The starting design is a 64-residue minibinder that lays two helices against the S1 motif domain of ribonuclease R from Buchnera aphidicola subsp. Schizaphis graminum.

Target: GDVLTGVISNVTSFGFFVRLNQFFIDGLVHIATLIDDYYYFDSIGLKLIGKSSKNTYCLGDTLKVKVISVNLNERKIELSLY

Starting design: MTDEEILAAGEAYIDRMLPLLAELKNSGNGRAVIRRMRRQGRRTDRTIRAPYEEVLRRRREAAQ

Modelled complex:
């Protein structure tokens, strides 16, 4: 399928970046695509934390993603969780 | 290689890969697209990846 594996390489208040394992390319999983909870950024722990679920997205986490869009001019890749 | 040559090689790699990543969104055969990406990127990935990331790291630190 279309599923790619990657590692969280950076976490910000607006989402997290995933470095794709097979390629040296990063894509953004925007916080707005995380619809299962309200996530907030913990700048000390460098993670997003779900307010209700307590689920976390941290640097170094391995996860599966899909490509939502690619902006060739800006070299921006948008991803969603699989 | 100079930093400039390393950056150019990494950017060329990215420019080759982005259209293929866009194909994944629209393709009914994503496995074939991924195989093409691996094949097209294999040489650059082996030789340029680490130097490219290091040059970018140094430049980000210098910009602060």
């Amino acid at each position: 399928g279309d599923v790619l594996t990657g590692v969280i390489s950076n976490v910000t208040s607006f989402g997290f970046f995933v470095r794709l394992n097979q390629f040296f390319i990063d894509g953004l999983v925007h916080i707005a695509t995380l619809i299962d909870d309200y996530y907030y950024f913990d700048s000390i722990g460098l993670k997003l934390i779900g307010k209700s679920s307590k689920n976390t997205y941290c640097l170094g986490d391995t996860l599966k993603v899909k490509v939502i869009s690619v902006n060739l001019n800006e070299r921006k890749i948008e991803l969603s969780l699989y | 290689m100079t930093d400039e040559e390393i950056l150019a090689a990494g950017e060329a790699y990215i420019d080759r890969m982005l259209p293929l990543l866009a194909e994944l969104k629209n393709s009914g055969n994503g496995r074939a697209v991924i195989r093409r990406m691996r094949r097209q990127g294999r040489r650059t990935d082996r030789t340029i990846r680490a130097p490219y990331e290091e040059v970018l790291r140094r430049r980000r630190e210098a910009a602060q």

All structures and outcomes here are predictions, with no binding measurements behind them.

Helix 1 sets L18 and L21 on a hydrophobic patch made of target I25, V70, L72 and I77, while its D15 forms a salt bridge with target R75. Helix 2 covers target Q22, F23 and F24, and its E53 pairs with target R19. Each variant is built on, and compared with, the best design so far, called the template.

## Variant 1: R49V

R49V leaves the modelled interface about as good as before, so the template stays. The arginine hydrogen-bonds to the backbone of target F23 but lies near the like charge of target R19. Valine gives up both and still touches target F24, so the loss and the relief may cancel.

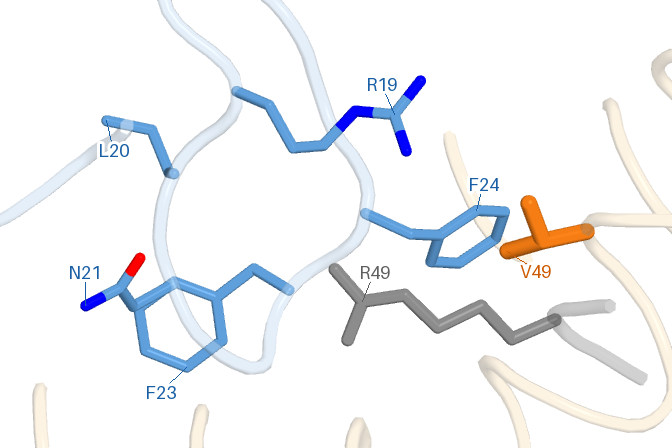
R49V near target R19, F23 and F24, with the old side chain gray, the new one orange and target residues blue. In every panel, a dashed line is a polar contact in that particular model; the text goes by what most predictions agree on, which may be fewer bonds.

## Variant 2: G30Q

The predicted effect of G30Q is neutral. In helix 2, glycine only grazes target D2, whereas glutamine rests against it and hydrogen-bonds to its backbone. A bond at the target's chain end may gain little over one to water.

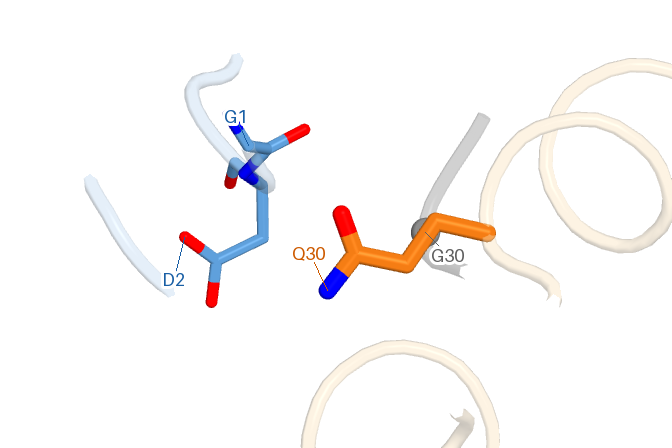
G30Q beside target G1 and D2.

## Variant 3: R38K

R38K is computed to make little difference. Lysine keeps the hydrogen bond to target Q22 and adds contact with target F23, suggesting that either long, positive side chain can serve here in helix 2.

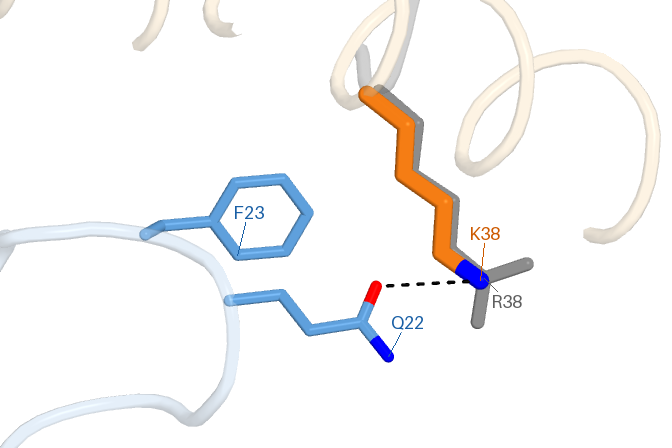
R38K with target Q22 and F23.

## Variant 4: A22L+R49V

With A22L+R49V, predicted stability is essentially unchanged, and the starting design remains the template. Leucine in helix 1 meets target V70, as alanine does, so its extra bulk finds no new partner. Valine again sheds both a hydrogen bond and a like-charge approach.

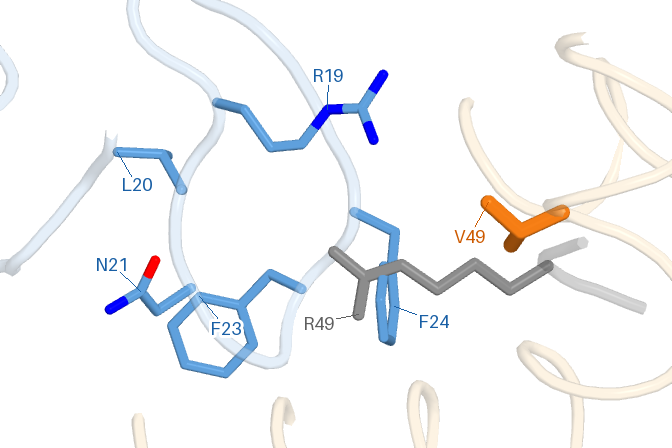
The R49V change near target R19, F23 and F24.

## Variant 5: G41A

G41A is predicted to stabilize the complex and enters the template. Glycine has no lasting target contact, and alanine merely brushes target Q22. Binder Y13 gains a hydrogen bond to the backbone of target F23, but that also happens in neutral variants. A likelier explanation is that alanine, a better helix former, steadies helix 2.

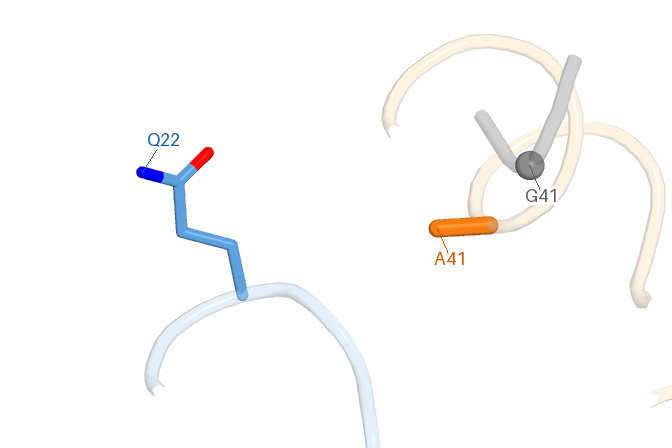
G41A next to target Q22.

## Variant 6: Y13V+R38T

The modelled interface deteriorates with Y13V+R38T, and the pair is dropped. In the template, Y13 hydrogen-bonds to the backbone of target F23, and R38 bonds to target Q22. Short, branched replacements probably cannot reach these partners, although the variant has no reliable pose to confirm it.

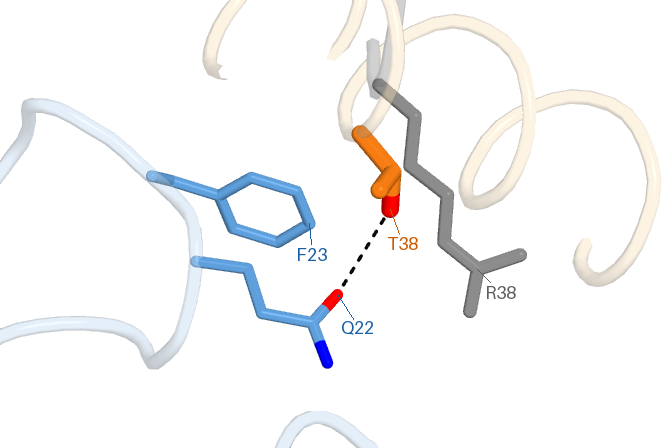
The R38T change with target Q22 and F23.

## Variant 7: K25A

K25A is computed to be neutral and is not kept. Lysine in helix 1 lies against target V67 and I68, bonding to the latter's backbone. Alanine loses the bond but touches both residues, so the charged tip appears dispensable.

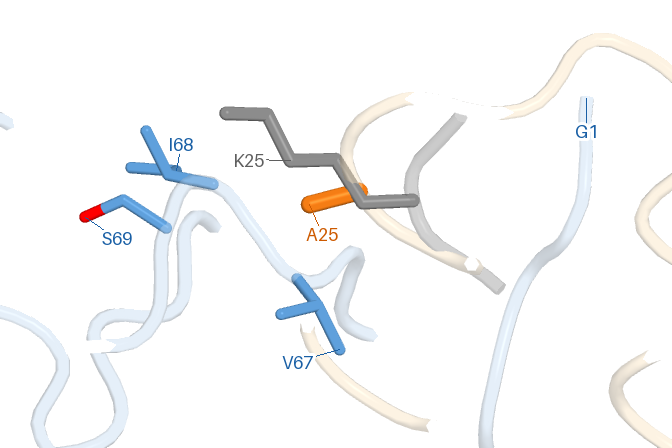
K25A beside target V67, I68 and S69.

## Variant 8: D15Y+E53R

For D15Y+E53R the predicted effect is strongly negative. The changes remove the acids that pair with target R75 and R19, and no dependable pose emerges. Arginine at binder position 53 could also repel target R19, but the cost cannot be divided between the two changes.

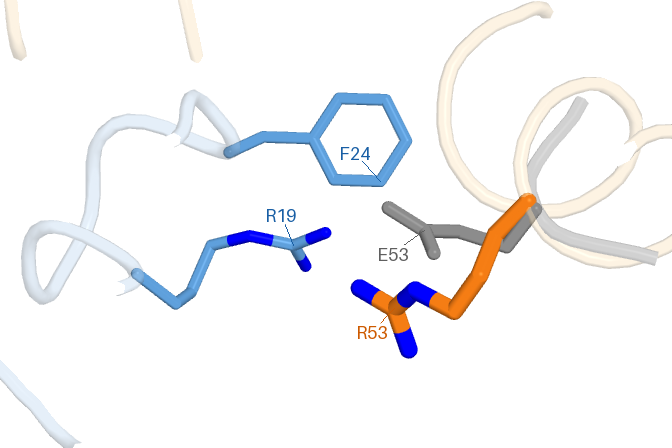
E53R near target R19 and F24, with the variant laid onto the template's pose.

## Variant 9: L18R+R38D+R49F

L18R+R38D+R49F is predicted to destabilize the complex greatly, and the binder's placement becomes uncertain. Template L18 nestles among target V70, L72, R75 and I77, so arginine would bring charge into a greasy patch beside another arginine. Aspartate may also lose R38's bond to target Q22, while phenylalanine's effect beside target F24 is unknown.

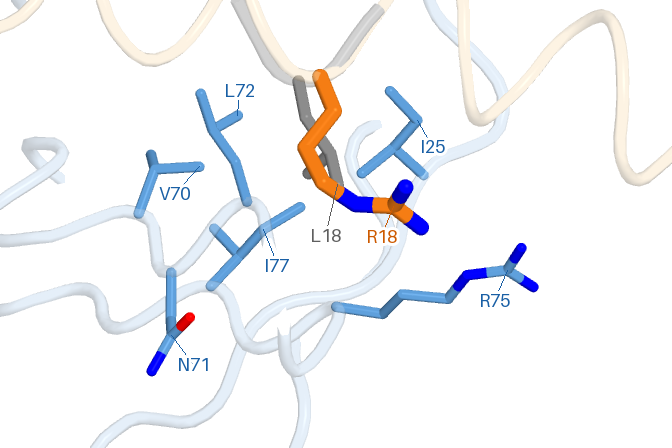
The L18R change among target V70, L72, R75 and I77.

## Variant 10: Y13F+L18P+K25E

Y13F+L18P+K25E is computed to be highly unfavorable. With no trustworthy pose, chemistry offers the only clues. Proline probably distorts helix 1 at the hydrophobic patch, phenylalanine lacks a hydroxyl to bond with target F23, and glutamate reverses the charge beside target I68.

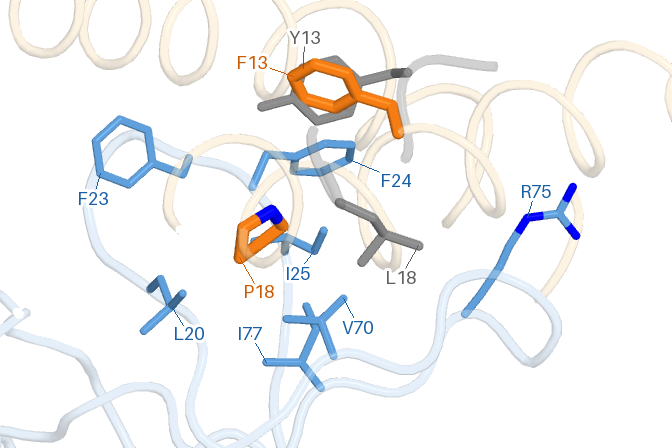
L18P and Y13F near target F23, F24, V70 and I77, with the variant laid onto the template's pose.

## Variant 11: R49Q

R49Q has no appreciable predicted effect. In this template the arginine simply leans on target F24, and glutamine does likewise. As with valine, the position seems not to need a positive charge.

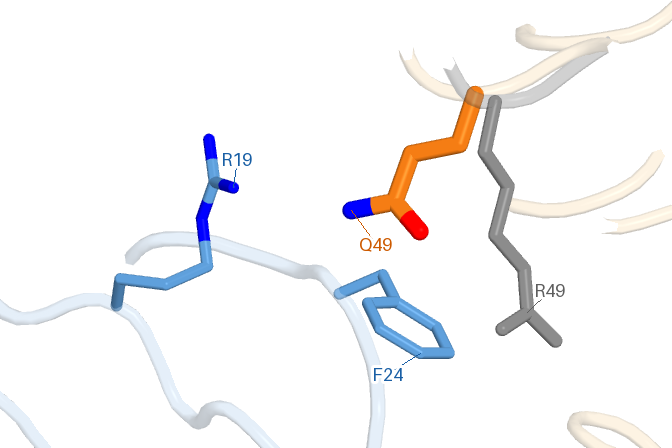
R49Q with target R19 and F24.

## Variant 12: Y13I+L21N+L24A

Under Y13I+L21N+L24A the modelled interface deteriorates sharply, leaving no well-defined pose. Template L21 covers target I25 and I77, and template L24 covers target D2 and L4. Polar asparagine and small alanine plausibly weaken this packing, while isoleucine cannot supply tyrosine's hydrogen bond.

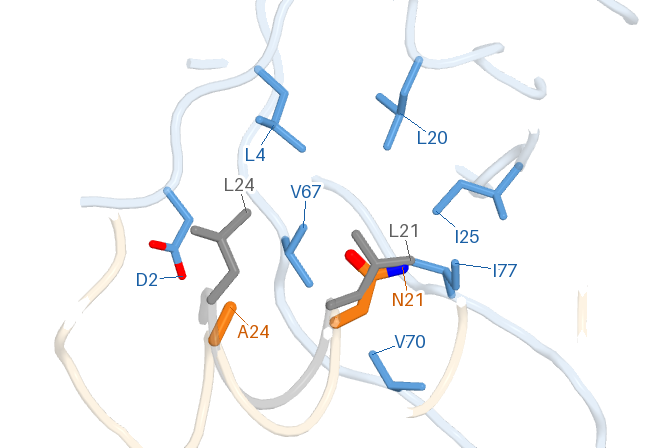
L21N and L24A near target D2, L4, I25 and I77.

## Variant 13: L21R+G30H+A41Q

The predicted effect of L21R+G30H+A41Q is severely negative, so the template still carries only G41A. The binder cannot be placed with confidence. Charge forced against target I25 and I77 is a natural suspect, since binder G30 and A41 hardly meet the target, but L21R is not tested alone.

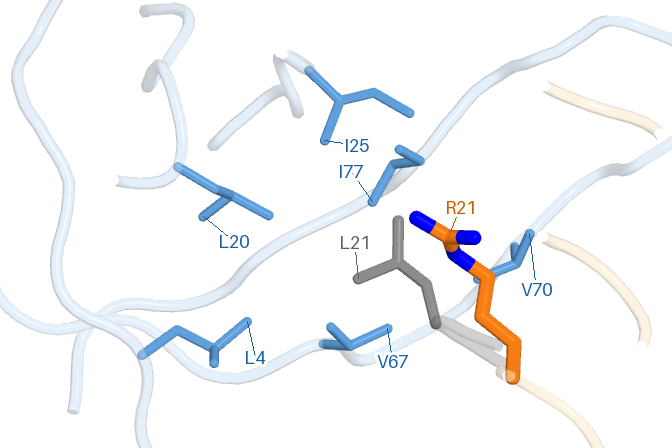
L21R near target I25, V67, V70 and I77, with the variant laid onto the template's pose.

## Variant 14: D45G

D45G is computed to be favorable and is carried forward. Aspartate has no persistent target contact, and glycine only skims target F24. However, binder A41 and R46 now both meet that ring. Removing the side chain may let helix 2 settle around it, even though binder R49 again lies near the like charge of target R19.

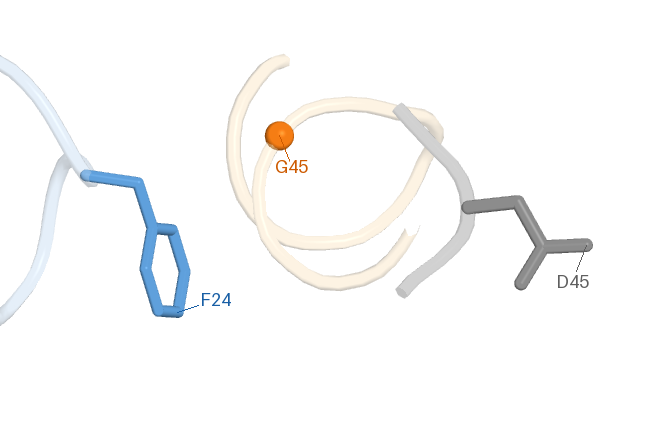
D45G beside target F24, with the old binder laid onto the new pose.

## Variant 15: L18I+A22L+T44F

With L18I+A22L+T44F the modelled interface improves, and all three changes join the template. Binder position 18 trades target V70 for I25, binder L22 spans target V70 and L72, and binder F44 reaches target F24 where threonine makes no steady contact. Broader hydrophobic coverage may explain the gain, but no single change can claim it.

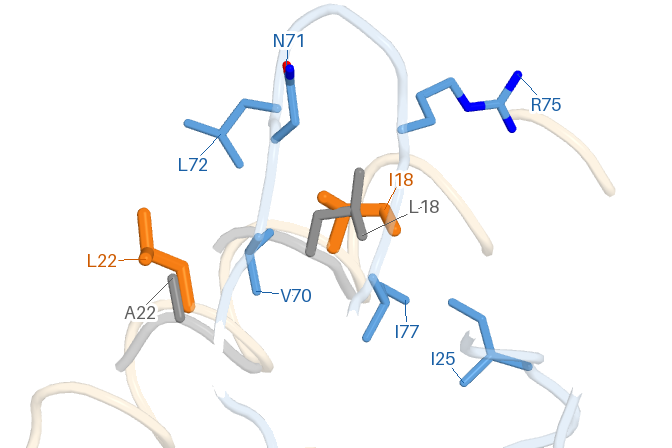
L18I and A22L against target I25, V70, L72 and I77.

## Variant 16: I18L+R49M

I18L+R49M is predicted to stabilize the complex further and becomes the template. The restored leucine regains target V70, and methionine keeps contact with target F24 without placing a charge near target R19. Binder R46 also returns to target F24 as binder F44 leaves it. Either change, or both, may be responsible.

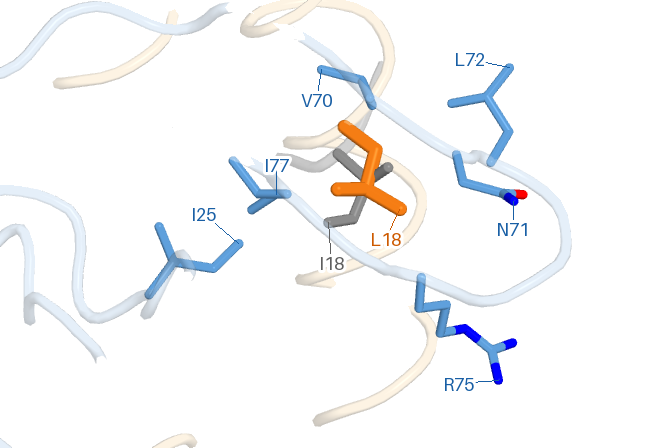
The I18L change among target I25, V70, L72 and I77.

## Variant 17: R46I

R46I is computed to be unfavorable, so arginine stays. Both side chains touch target F24, and the contacts do not explain the difference. A long, flexible chain may simply fit the ring better than a branched one.

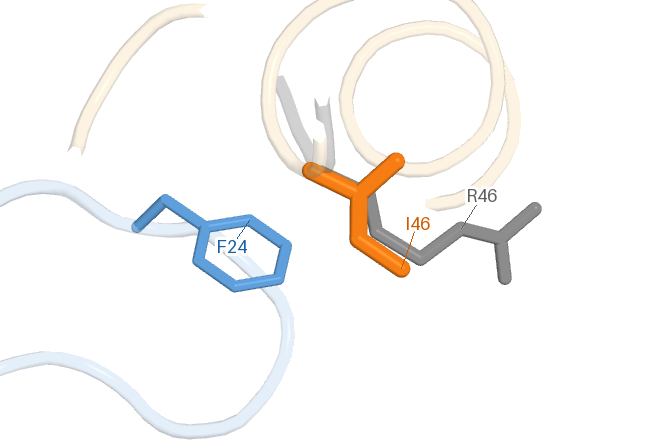
R46I next to target F24.

## The final design

The best design overall is variant 16: MTDEEILAAGEAYIDRMLPLLLELKNSGNGRAVIRRMRRQARRFGRTIMAPYEEVLRRRREAAQ

It carries A22L+G41A+T44F+D45G+R49M. Its interface is modelled with confidence and is computed to be far more favorable than that of the starting design.

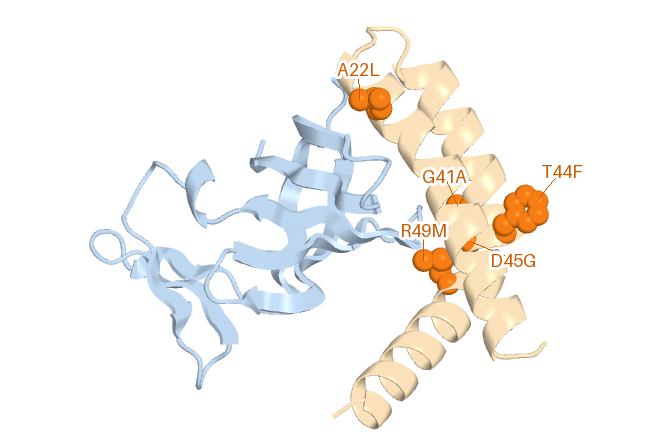
The final complex, with the target pale blue, the binder pale orange and side chains that differ from the start as orange spheres.

## What this target wants

The predictions favor a hydrophobic face on helix 1, with binder L18, L21 and L22 over target I25, V70, L72 and I77, and binder L24 on target L4. Around it they favor acids at binder positions 15 and 53, facing target R75 and R19, and a tyrosine at 13 that bonds to the backbone of target F23. Support for these positions comes from combined changes, so their individual weights are uncertain.

On helix 2, the predictions favor a close fit around target F23 and F24: alanine at 41, glycine at 45, arginine over isoleucine at 46, and arginine or lysine at 38. Binder position 49 tolerates several uncharged side chains, with methionine in the best design, while the side-chain hydrogen bonds at 25 and 30 appear optional. The combinations to avoid are those that put charged or polar residues or proline into the hydrophobic face, remove both salt bridges, or shorten binder Y13 and R38 together.